# Binder Design on a Zinc Finger: An Antibody Fv Against a CHC2 Domain

The target is a CHC2 zinc finger domain-containing protein from Prevotella, numbered sequentially: MNRETIQQLRQLPVEGVAERLGLRVTRHKSLCPFHDDHHASLTFNVRRNTYRCFACDAHGGTIDLVMRHFAQGLSRRLPLAG

The starting binder is an antibody Fv, with VH and VL each numbered sequentially from 1: VH: EVQLVESGGGLVKPGGSLRLSCAASGFTISDNSMNWVRQAPGKGLEWVGRILGKLNGFPTDYAAPVKGRFTISRDDSKNTLYLQMNSLKSEDTAVYYCTTGPPGFLYGEGMAYWGQGTLVTVSS VL: QSVLTQPPSVSGAPGQRVTISCTGSSSNIGGGSVVYWYQQLPGTAPKLIIYGNSNRPSGVPDRFSASKSGPSASLAITGLQAEDEADYYCQSFDRSGKYPIVFGTGTKVTVL

In silico complex, binder last:
Amino acid sequence: MNRETIQQLRQLPVEGVAERLGLRVTRHKSLCPFHDDHHASLTFNVRRNTYRCFACDAHGGTIDLVMRHFAQGLSRRLPLAG
Amino acid sequence: EVQLVESGGGLVKPGGSLRLSCAASGFTISDNSMNWVRQAPGKGLEWVGRILGKLNGFPTDYAAPVKGRFTISRDDSKNTLYLQMNSLKSEDTAVYYCTTGPPGFLYGEGMAYWGQGTLVTVSS
Amino acid sequence: QSVLTQPPSVSGAPGQRVTISCTGSSSNIGGGSVVYWYQQLPGTAPKLIIYGNSNRPSGVPDRFSASKSGPSASLAITGLQAEDEADYYCQSFDRSGKYPIVFGTGTKVTVL
């Protein structure tokens, strides 16, 4: 992702970014796209412009939300230490 | 190579204080949530607390037995995590590990990286 | 504070299958919280072997598998080998403590 796109993403409200990714946000919550079938476990903090899932611990800002969403399709796993 | 190295453990009397450090190398901690996990001798793992990264504003969460006594902080310019332990009790005797998930944007994928731990002994 | 309950020990002969249960409550696994598994060899730091309920990190043999159903999760080790003798911990997230991370009580696997 280039610098110009990253800067644009940082300035967007995280709930708006989530909706552009296909999440239905209601009362600062949505279903979490990062684990299977939960009741609105993904929460948004509008003041901090962040997200956090109480069921799978996914968290971050707008950039992290976009990057994590796309990384799911690529299935990149990091090596364990050692 | 990702490495986490704890230091600052030792013997302390009840009511005393210690500050543990966790030096990270091979990645920049600014984007990572960082955890402290402890293990009393011959016992199981117990999560102590964590601090989220810069984008979240560095919020902290603590296990109930340590709330109000322990404080987690980080100095991203030194790539180092800290645990300030005050009002120590014998129940705090344990090996203390710092841990984190994989580097990058895949937060929440578990505690993939662990240090070797540092022993804290709280004894009269 | 909530803990996840595991049997204290399980044992099996080389080549056998063993399973380790991890039972939580409606505030954690039963409420949909994700489960992780760690292996701890004697004298070493824990190692992540399962994340996201059933995924293996790179380098973890496929004889380790895991599943989750209702308030319980299970780790299975097939083709049991001597090097599998270790302590195993499940881990999840508990909502009753406003998002604390909780570990299971631990299970010692003995290879006969």
């Amino acid at each position: 992702m280039n610098r110009e796109t990253i800067q644009q993403l940082r300035q967007l409200p995280v709930e708006g970014v989530a909706e552009r990714l296909g999440l239905r946000v209601t009362r600062h919550k949505s279903l979490c796209p990062f684990h299977d079938d939960h009741h609105a476990s993904l929460t948004f903090n509008v003041r901090r412009n962040t997200y956090r899932c109480f069921a799978c611990d996914a968290h971050g800002g707008t950039i992290d939300l976009v990057m994590r969403h796309f990384a799911q399709g690529l299935s990149r796993r990091l090596p364990l230490a050692g | 190579e990702v490495q986490l190295v704890e230091s600052g453990g030792g013997l302390v009397k009840p009511g005393g204080s210690l500050r543990l450090s966790c030096a990270a190398s091979g990645f920049t901690i600014s984007d990572n949530s960082m955890n402290w996990v402890r293990q009393a001798p011959g016992k199981g793992l117990e999560w102590v607390g964590r601090i989220l990264g810069k984008l979240n504003g560095f919020p902290t969460d603590y296990a109930a037995p340590v709330k109000g006594r322990f404080t987690i902080s980080r100095d991203d310019s030194k790539n180092t995590l800290y645990l300030q332990m005050n009002s120590l009790k014998s129940e705090d005797t344990a090996v203390y590990y710092c841990t984190t998930g994989p580097p990058g944007f895949l937060y929440g994928e578990g505690m993939a990286y662990w240090g070797q731990g540092t022993l804290v002994t709280v004894s009269s | 504070q909530s803990v996840l309950t595991q049997p204290p020990s399980v044992s099996g002969a080389p080549g056998q299958r063993v399973t380790i249960s991890c039972t939580g409550s409606s505030s954690n696994i039963g409420g949909g919280s994700v489960v992780y598994w760690y292996q701890q060899l004697p004298g070493t730091a824990p190692k992540l072997i399962i994340y996201g309920n059933s995924n293996r990190p790179s380098g973890v043999p496929d004889r380790f598998s895991a599943s989750k159903s209702g308030p319980s999760a299970s780790l299975a080790i097939t083709g049991l080998q001597a090097e599998d003798e270790a302590d195993y911990y499940c881990q999840s997230f508990d909502r009753s403590g406003k998002y604390p991370i909780v570990f299971g009580t631990g299970t010692k696997v003995t290879v006969l």

Every structure and every binding outcome below is a computed prediction; nothing was measured in a laboratory.

## 1. VH Tyr107 to Ser, with VL Gly31 to Ser's larger cousin, Tyr

The first candidate makes two changes to the starting binder, which serves as the first incumbent: Tyr107 to Ser in CDR-H3 of VH, and Gly31 to Tyr in CDR-L1 of VL. Bearing both substitutions, the binder is predicted to bind the target more strongly, and it becomes the incumbent.

In the starting binder, VH Tyr107 offers only a backbone hydrogen bond to the target's Arg68. Ser107 keeps that bond, and its side chain adds hydrogen bonds to Arg68 and to the backbone of the target's His59, which it also touches. VL Gly31 has no steady contact, whereas Tyr31 lies against the target's His39 and forms a backbone hydrogen bond to it. A small polar side chain probably suits the spot between His59 and Arg68, but the two changes came together and the gain cannot be divided between them.

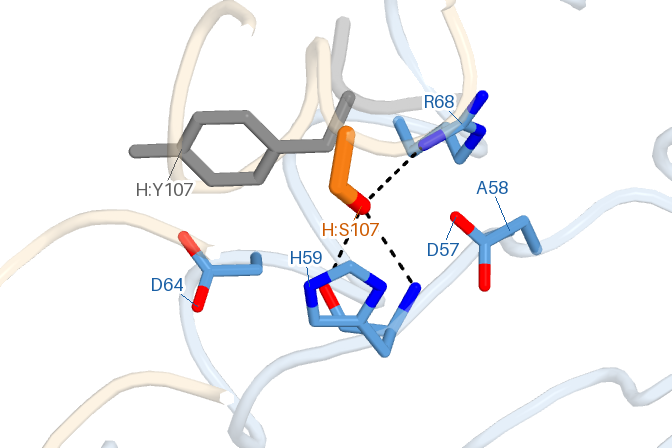
Close-up of VH Tyr107 to Ser near the target's His59 and Arg68, with the old side chain gray, the new one orange and the target's residues blue. Each close-up shows one of several predicted models, with close polar atoms joined by dashes; the text counts only contacts that most of the models share.

## 2. VH Phe105 to Tyr

This candidate changes one residue of CDR-H3, Phe105 to Tyr in VH. Carrying it, the complex with the target is predicted to be more stable than the incumbent, and Tyr105 is carried forward.

Phe105 rests on the target's Asp64, Met67 and Arg68, and its backbone hydrogen-bonds to Asp64 and Arg68. Tyr105 keeps all three side-chain neighbors and adds Ala71, though only the backbone bond to Arg68 remains. The likely reason for the gain is that tyrosine keeps the aromatic ring while its hydroxyl adds a little reach and polarity, which suits a surface that mixes greasy and charged residues.

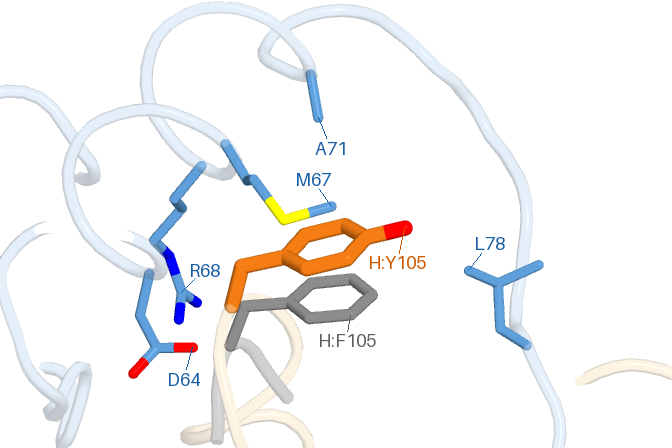
Close-up of VH Phe105 to Tyr beside the target's Asp64, Met67, Arg68 and Ala71.

## 3. VH Tyr105 to Gly, with VL Tyr31 to Ala

Here both recently introduced tyrosines are cut back: Tyr105 to Gly in CDR-H3 of VH, and Tyr31 to Ala in CDR-L1 of VL. On this prediction, the pair would make binding far weaker, so the incumbent stands.

Tyr105 had touched the target's Asp64, Met67, Arg68 and Ala71; Gly105 makes no steady contact at all. VL Ala31 likewise loses His39. The predicted pose shifts, VH Leu55 leaves the target's Gly60, and a new hydrogen bond from VH Ser33 to His59 does not make up the difference. Removing two large side chains probably strips away too much contact surface, though the candidate cannot say which removal costs more.

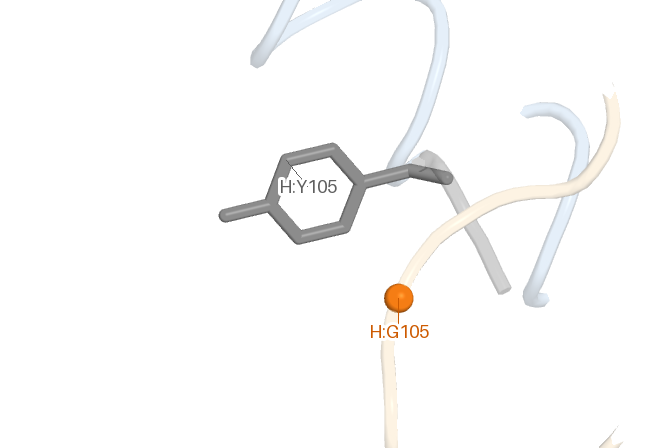
Close-up of VH Tyr105 to Gly, with the old binder laid onto the new pose and no target residue close enough to be drawn.

## 4. VH Leu106 to Val

The next candidate trims the neighboring CDR-H3 residue by one carbon, Leu106 to Val in VH. Bearing this substitution, the binder is predicted to bind the target far less strongly, and the change is dropped.

Residue 106 has little direct contact to lose: leucine and valine alike only graze the target's Arg68. The difference shows up next door. The pose shifts, and VH Tyr105 loses its backbone hydrogen bond to Arg68 along with its side-chain contacts to Arg68 and Ala71. A plausible inference is that the size of Leu106 matters indirectly, by helping to keep Tyr105 in place.

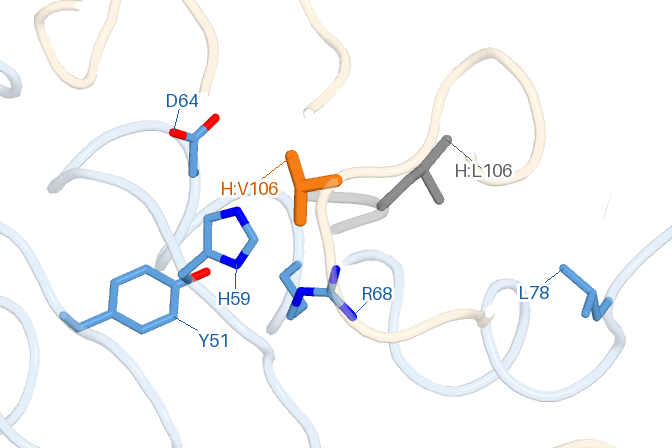
Close-up of VH Leu106 to Val, with the target's His59, Asp64 and Arg68 among the residues drawn.

## 5. VH Gly108 to Ile, with VL Gly32 to Leu

Two glycines now receive bulky, greasy side chains: Gly108 to Ile in CDR-H3 of VH, and Gly32 to Leu in CDR-L1 of VL. Carrying both, the complex with the target is predicted to be far less stable than the incumbent, which is retained.

In the incumbent, VH Gly108 lies lightly against the target's Cys56, Asp57 and Ala58, and VL Gly32 lightly against His35 and Ala55. For the candidate, the predicted placement is too uncertain for its contacts to be read. Added bulk where two chains already meet closely may be the trouble, but neither change can be singled out.

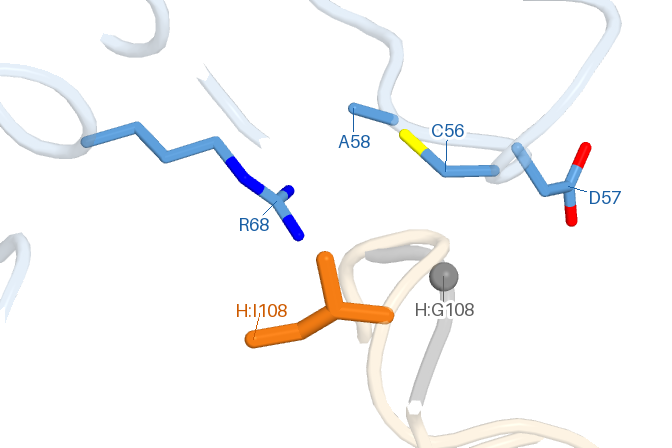
Close-up of VH Gly108 to Ile near the target's Cys56, Asp57 and Ala58, with the variant laid onto the earlier design's pose.

## 6. VH Ser107 to Gly

This candidate removes the side chain at a position already changed once, Ser107 to Gly in CDR-H3 of VH. On this prediction, the change would make binding weaker, and Ser107 stays.

Gly107 keeps the backbone hydrogen bond to the target's Arg68 but loses everything the serine side chain supplied: hydrogen bonds to Arg68 and to the backbone of His59, and contact with His59. The pose also shifts. VH Tyr105 loses Asp64 and Met67, while VH Ser33, Asn56 and Leu106 pick up new contacts with His59 or Gly60. The loss of the serine hydroxyl is the simplest explanation, with the shift a possible contributor.

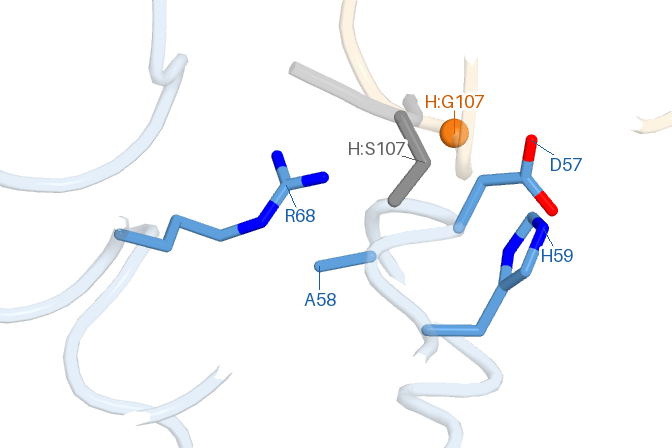
Close-up of VH Ser107 to Gly beside the target's His59 and Arg68.

## 7. VH Leu55 to Glu, with VL Pro100 to Ser

One change here puts a negative charge in CDR-H2, Leu55 to Glu in VH; the other is Pro100 to Ser in CDR-L3 of VL. Bearing both, the binder is predicted to bind the target with about the same strength, and the incumbent is kept.

VH Leu55 rests on the target's Gly60. Glu55 instead forms a salt bridge with Arg10, but it also sits near Asp64, which carries the same negative charge. VH Ser33 and Asn56 gain contacts with His59 and Gly60. VL residue 100 has no steady contact before or after. Attraction to Arg10 and repulsion from Asp64 may roughly cancel.

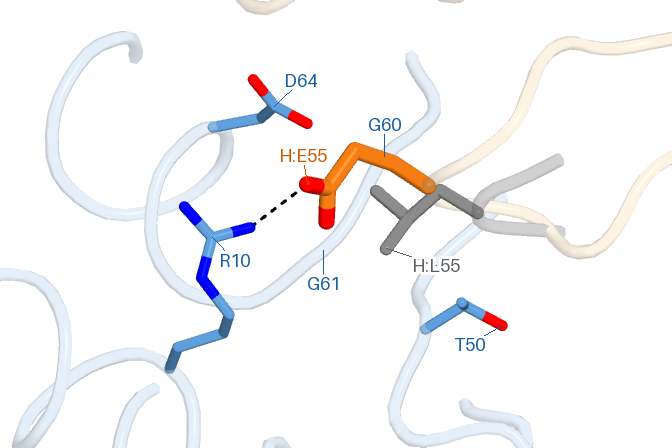
Close-up of VH Leu55 to Glu, with the target's Arg10, Gly60 and Asp64 among the residues drawn.

## 8. VL Ser33 to Tyr

The light chain now takes a large aromatic residue in CDR-L1, Ser33 to Tyr. Carrying it, the complex with the target is predicted to be less stable than the incumbent, and the serine remains.

Ser33 touches the target's Ala55. Tyr33 keeps that contact and adds Phe54, yet VL Arg95 loses its own contact with Phe54. One contact is thus exchanged for another, and the bulk of tyrosine may crowd this small site. New contact by itself is no guarantee of a better prediction.

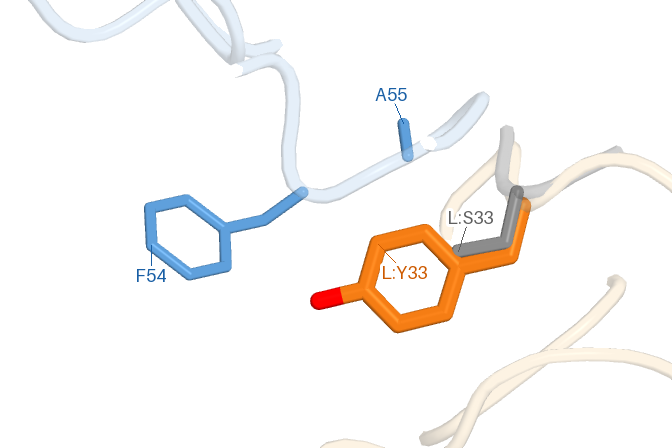
Close-up of VL Ser33 to Tyr against the target's Phe54 and Ala55.

## 9. VH Tyr105 to Leu, with VL Tyr36 to Lys

Two tyrosines are replaced: Tyr105 to Leu in CDR-H3 of VH, and Tyr36 to Lys in CDR-L1 of VL. On this prediction, the pair would make binding weaker, and neither change is carried forward.

VH Leu105 keeps only Met67 of the four target residues that Tyr105 touches, and the backbone hydrogen bond to Arg68 is gone. VL Tyr36 uses its side chain to hydrogen-bond to the backbone of the target's Cys56; Lys36 merely brushes Cys56. The pose shifts, and a few new VH contacts do not compensate. Leucine is greasy enough for Met67 but lacks an aromatic ring and a hydroxyl, a likely but not isolated part of the loss.

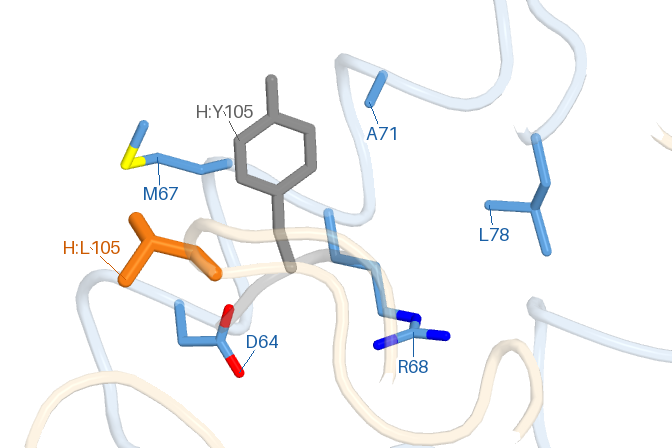
Close-up of VH Tyr105 to Leu, with the target's Asp64, Met67, Arg68 and Ala71 among the residues drawn.

## 10. VH Arg50 to Lys, with VH Gly57 to Asn

Both changes fall in CDR-H2 of VH: Arg50 to Lys, which preserves the positive charge, and Gly57 to Asn. Bearing them, the binder is predicted to bind the target less strongly, so the incumbent continues.

The contacts do not explain this. Lys50, like Arg50, forms a salt bridge with the target's Asp57 and sits close to the like-charged Arg52. Asn57, like Gly57, only skims the target's Arg48. The cost may lie in something a contact list misses, and it cannot be assigned to either residue.

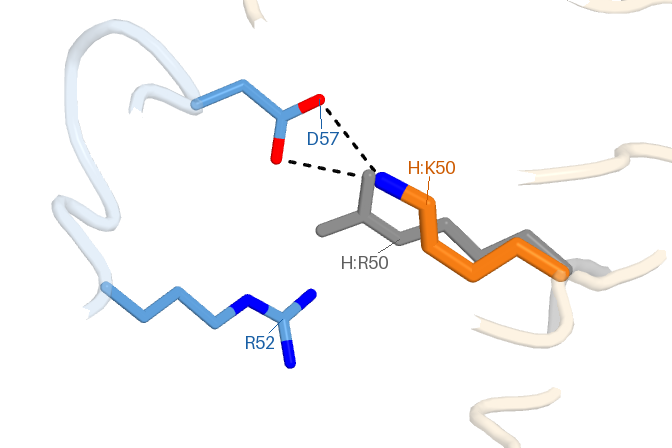
Close-up of VH Arg50 to Lys between the target's Arg52 and Asp57.

## 11. VH Pro102 to Leu, with VL Arg95 to Ile

This candidate changes Pro102 to Leu in CDR-H3 of VH and Arg95 to Ile in CDR-L3 of VL. Carrying both, the complex with the target is predicted to be about as stable as the incumbent, which is not replaced.

The binder, however, adopts a different predicted pose. VH Leu102 loses the contact Pro102 had with the target's Leu80. VL Arg95 lay against Phe54, while Ile95 meets Leu21 and Val66, a reasonable match of greasy side chains. Because the pose differs, this result says little about what residue 95 needs in the incumbent's arrangement.

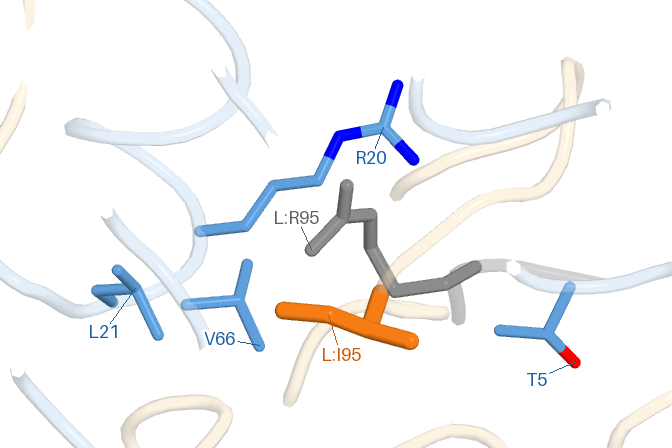
Close-up of VL Arg95 to Ile, with the old binder laid onto the new pose and the target's Leu21 and Val66 among the residues drawn.

## 12. VL Pro100 to Ser

Now Pro100 to Ser in CDR-L3 of VL is tried alone. On this prediction, the change would make binding no different, and the incumbent keeps its proline.

Neither residue makes steady contact with the target, which fits the flat outcome. The result also sheds light on the earlier pairing with VH Leu55 to Glu: since this half looks neutral by itself, the glutamate is probably close to neutral too.

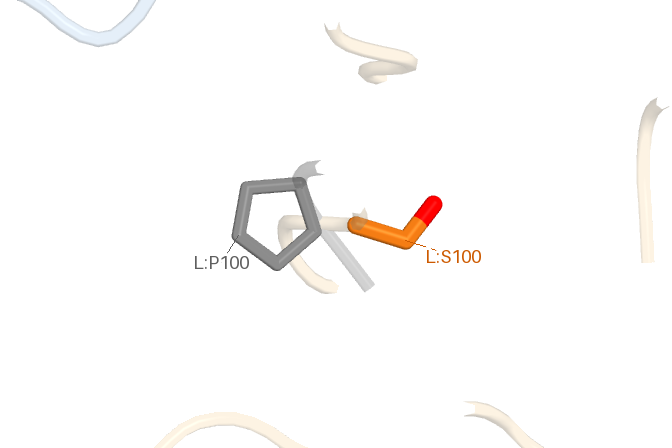
Close-up of VL Pro100 to Ser, with no target residue close enough to be drawn.

## 13. VH Gly57 to His, with VL Tyr31 to Asp

The changes here are Gly57 to His in CDR-H2 of VH and Tyr31 to Asp in CDR-L1 of VL. Bearing both, the binder is predicted to bind the target less strongly, and both are set aside.

At the changed positions the contacts look no poorer. VH His57 now rests on the target's Arg48, and VL Asp31 still touches His39 while adding a side-chain hydrogen bond to it. Elsewhere, VL Arg95 loses Phe54. That loss may contribute, but the contacts give no firm explanation.

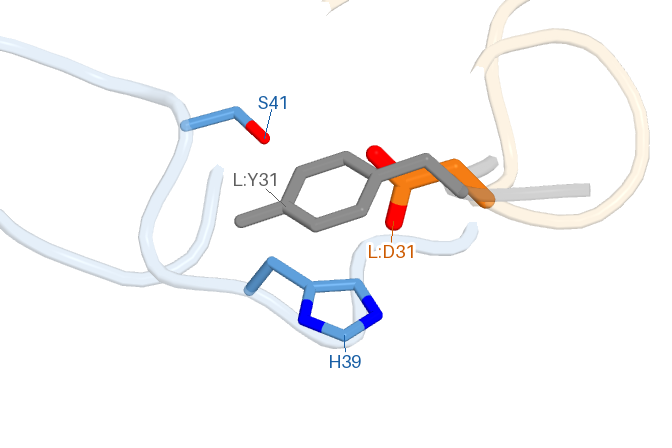
Close-up of VL Tyr31 to Asp near the target's His39 and Ser41.

## 14. VH Ser107 to Ile

Position 107 of CDR-H3 is tested again, this time with a bulky greasy residue, Ser107 to Ile in VH. Carrying it, the complex with the target is predicted to be far less stable than the incumbent, and serine stays.

Ile107 still touches the target's His59 and keeps the backbone hydrogen bond to Arg68. What disappears are the side-chain hydrogen bonds to Arg68 and to the backbone of His59, and the pose shifts. Isoleucine has no polar group to replace the hydroxyl, and its extra bulk may add to the cost.

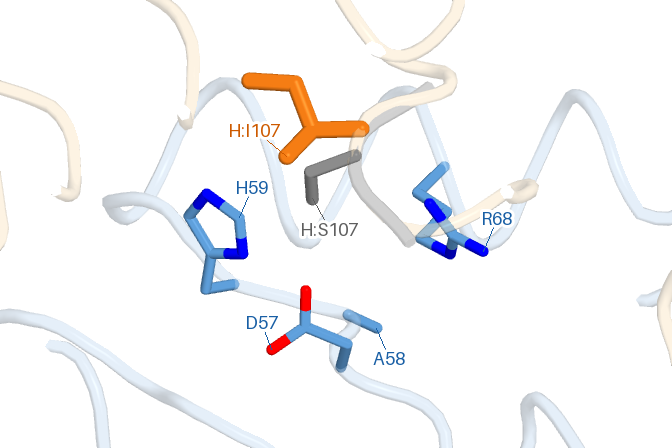
Close-up of VH Ser107 to Ile beside the target's His59 and Arg68.

## 15. VH Tyr105 to Phe, with VL Gly32 to Pro

This candidate returns VH residue 105 in CDR-H3 from Tyr to Phe, and changes Gly32 to Pro in CDR-L1 of VL. On this prediction, the pair would make binding weaker, so the incumbent holds.

VH Phe105 retains Asp64, Met67, Arg68 and the backbone hydrogen bond to Arg68, but loses Ala71. VL Pro32 gains a backbone hydrogen bond to the target's His35 and touches His38. Losing the tyrosine hydroxyl is a plausible cause, in line with the gain seen when it was introduced, although the proline may share the blame.

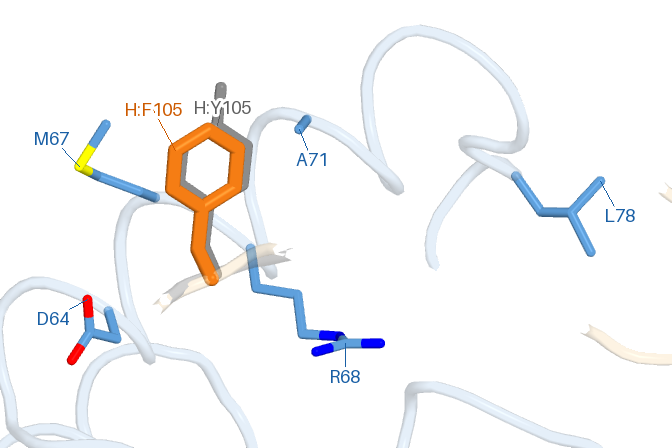
Close-up of VH Tyr105 to Phe, with the target's Asp64, Met67, Arg68 and Ala71 among the residues drawn.

## 16. VL Tyr99 to Trp, with VL Pro100 to Ser

The last candidate changes two adjacent residues in CDR-L3 of VL, Tyr99 to Trp and Pro100 to Ser. Bearing both, the binder is predicted to bind the target more strongly, and both enter the incumbent.

Tyr99 has no steady contact in the previous incumbent. Trp99 lies against the target's Phe54, and its side chain hydrogen-bonds to the Phe54 backbone; VL Ser33 loses Ala55 in exchange. Ser100 still touches nothing, and alone it was neutral, so the gain most likely comes from tryptophan, whose large aromatic surface suits Phe54.

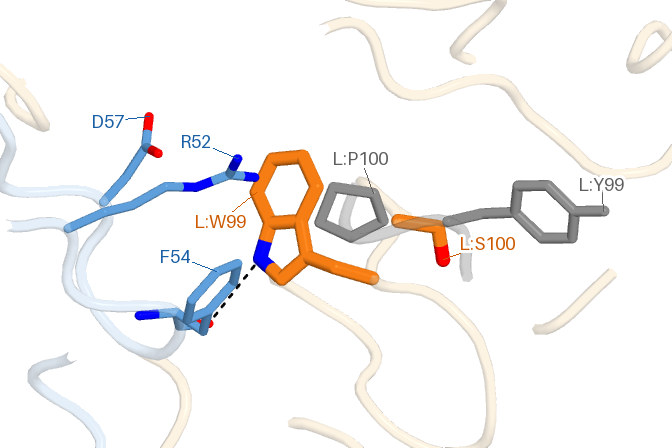
Close-up of VL Tyr99 to Trp and Pro100 to Ser, with the target's Arg52, Phe54 and Asp57 drawn.

This last incumbent is the best design overall, predicted to bind far more strongly than the starting binder. It carries VH Phe105 to Tyr and Tyr107 to Ser, with VL Gly31 to Tyr, Tyr99 to Trp and Pro100 to Ser: VH: EVQLVESGGGLVKPGGSLRLSCAASGFTISDNSMNWVRQAPGKGLEWVGRILGKLNGFPTDYAAPVKGRFTISRDDSKNTLYLQMNSLKSEDTAVYYCTTGPPGYLSGEGMAYWGQGTLVTVSS VL: QSVLTQPPSVSGAPGQRVTISCTGSSSNIGYGSVVYWYQQLPGTAPKLIIYGNSNRPSGVPDRFSASKSGPSASLAITGLQAEDEADYYCQSFDRSGKWSIVFGTGTKVTVL

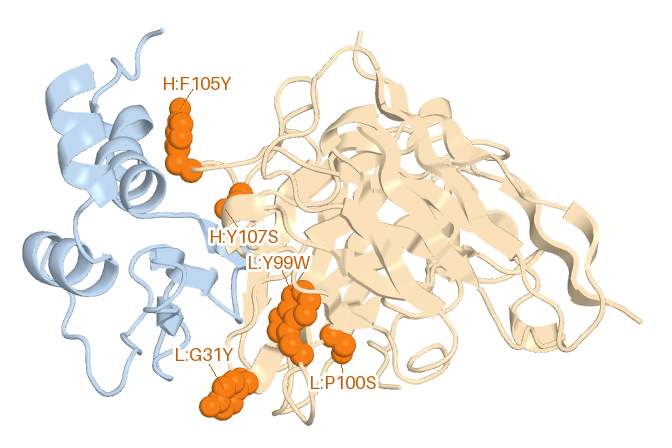
The whole final complex, with the target pale blue, the binder pale orange, and the side chains that differ from the start shown as orange spheres.

## What this target wants from a binder

The predictions favor a VH CDR-H3 that pairs an aromatic residue with a small polar one. At 105, tyrosine does best, lying over the target's Asp64, Met67, Arg68 and Ala71; glycine, leucine and phenylalanine all came out weaker, though each was paired with a VL change. At 107, serine is favored for its hydrogen bonds to His59 and Arg68, and glycine and isoleucine each fell short alone. Leu106 is best left intact, even though it hardly meets the target itself.

On the VL side, the predictions favor a large aromatic residue at 99, against Phe54, and a small one at 33, beside Ala55. Tyr31 next to His39 and Tyr36 next to Cys56 look useful, but their changes were never tested alone. The same doubt covers VH Arg50, whose salt bridge with Asp57 is worth keeping.

What to avoid, on these predictions, is bulk at VL Ser33 and, more tentatively, at VH Gly108 and VL Gly32. VL position 100 appears free to vary, and VH position 55 probably tolerates either leucine or glutamate. The broader lesson is that a new contact helps only if it does not disturb the ones already holding the complex together.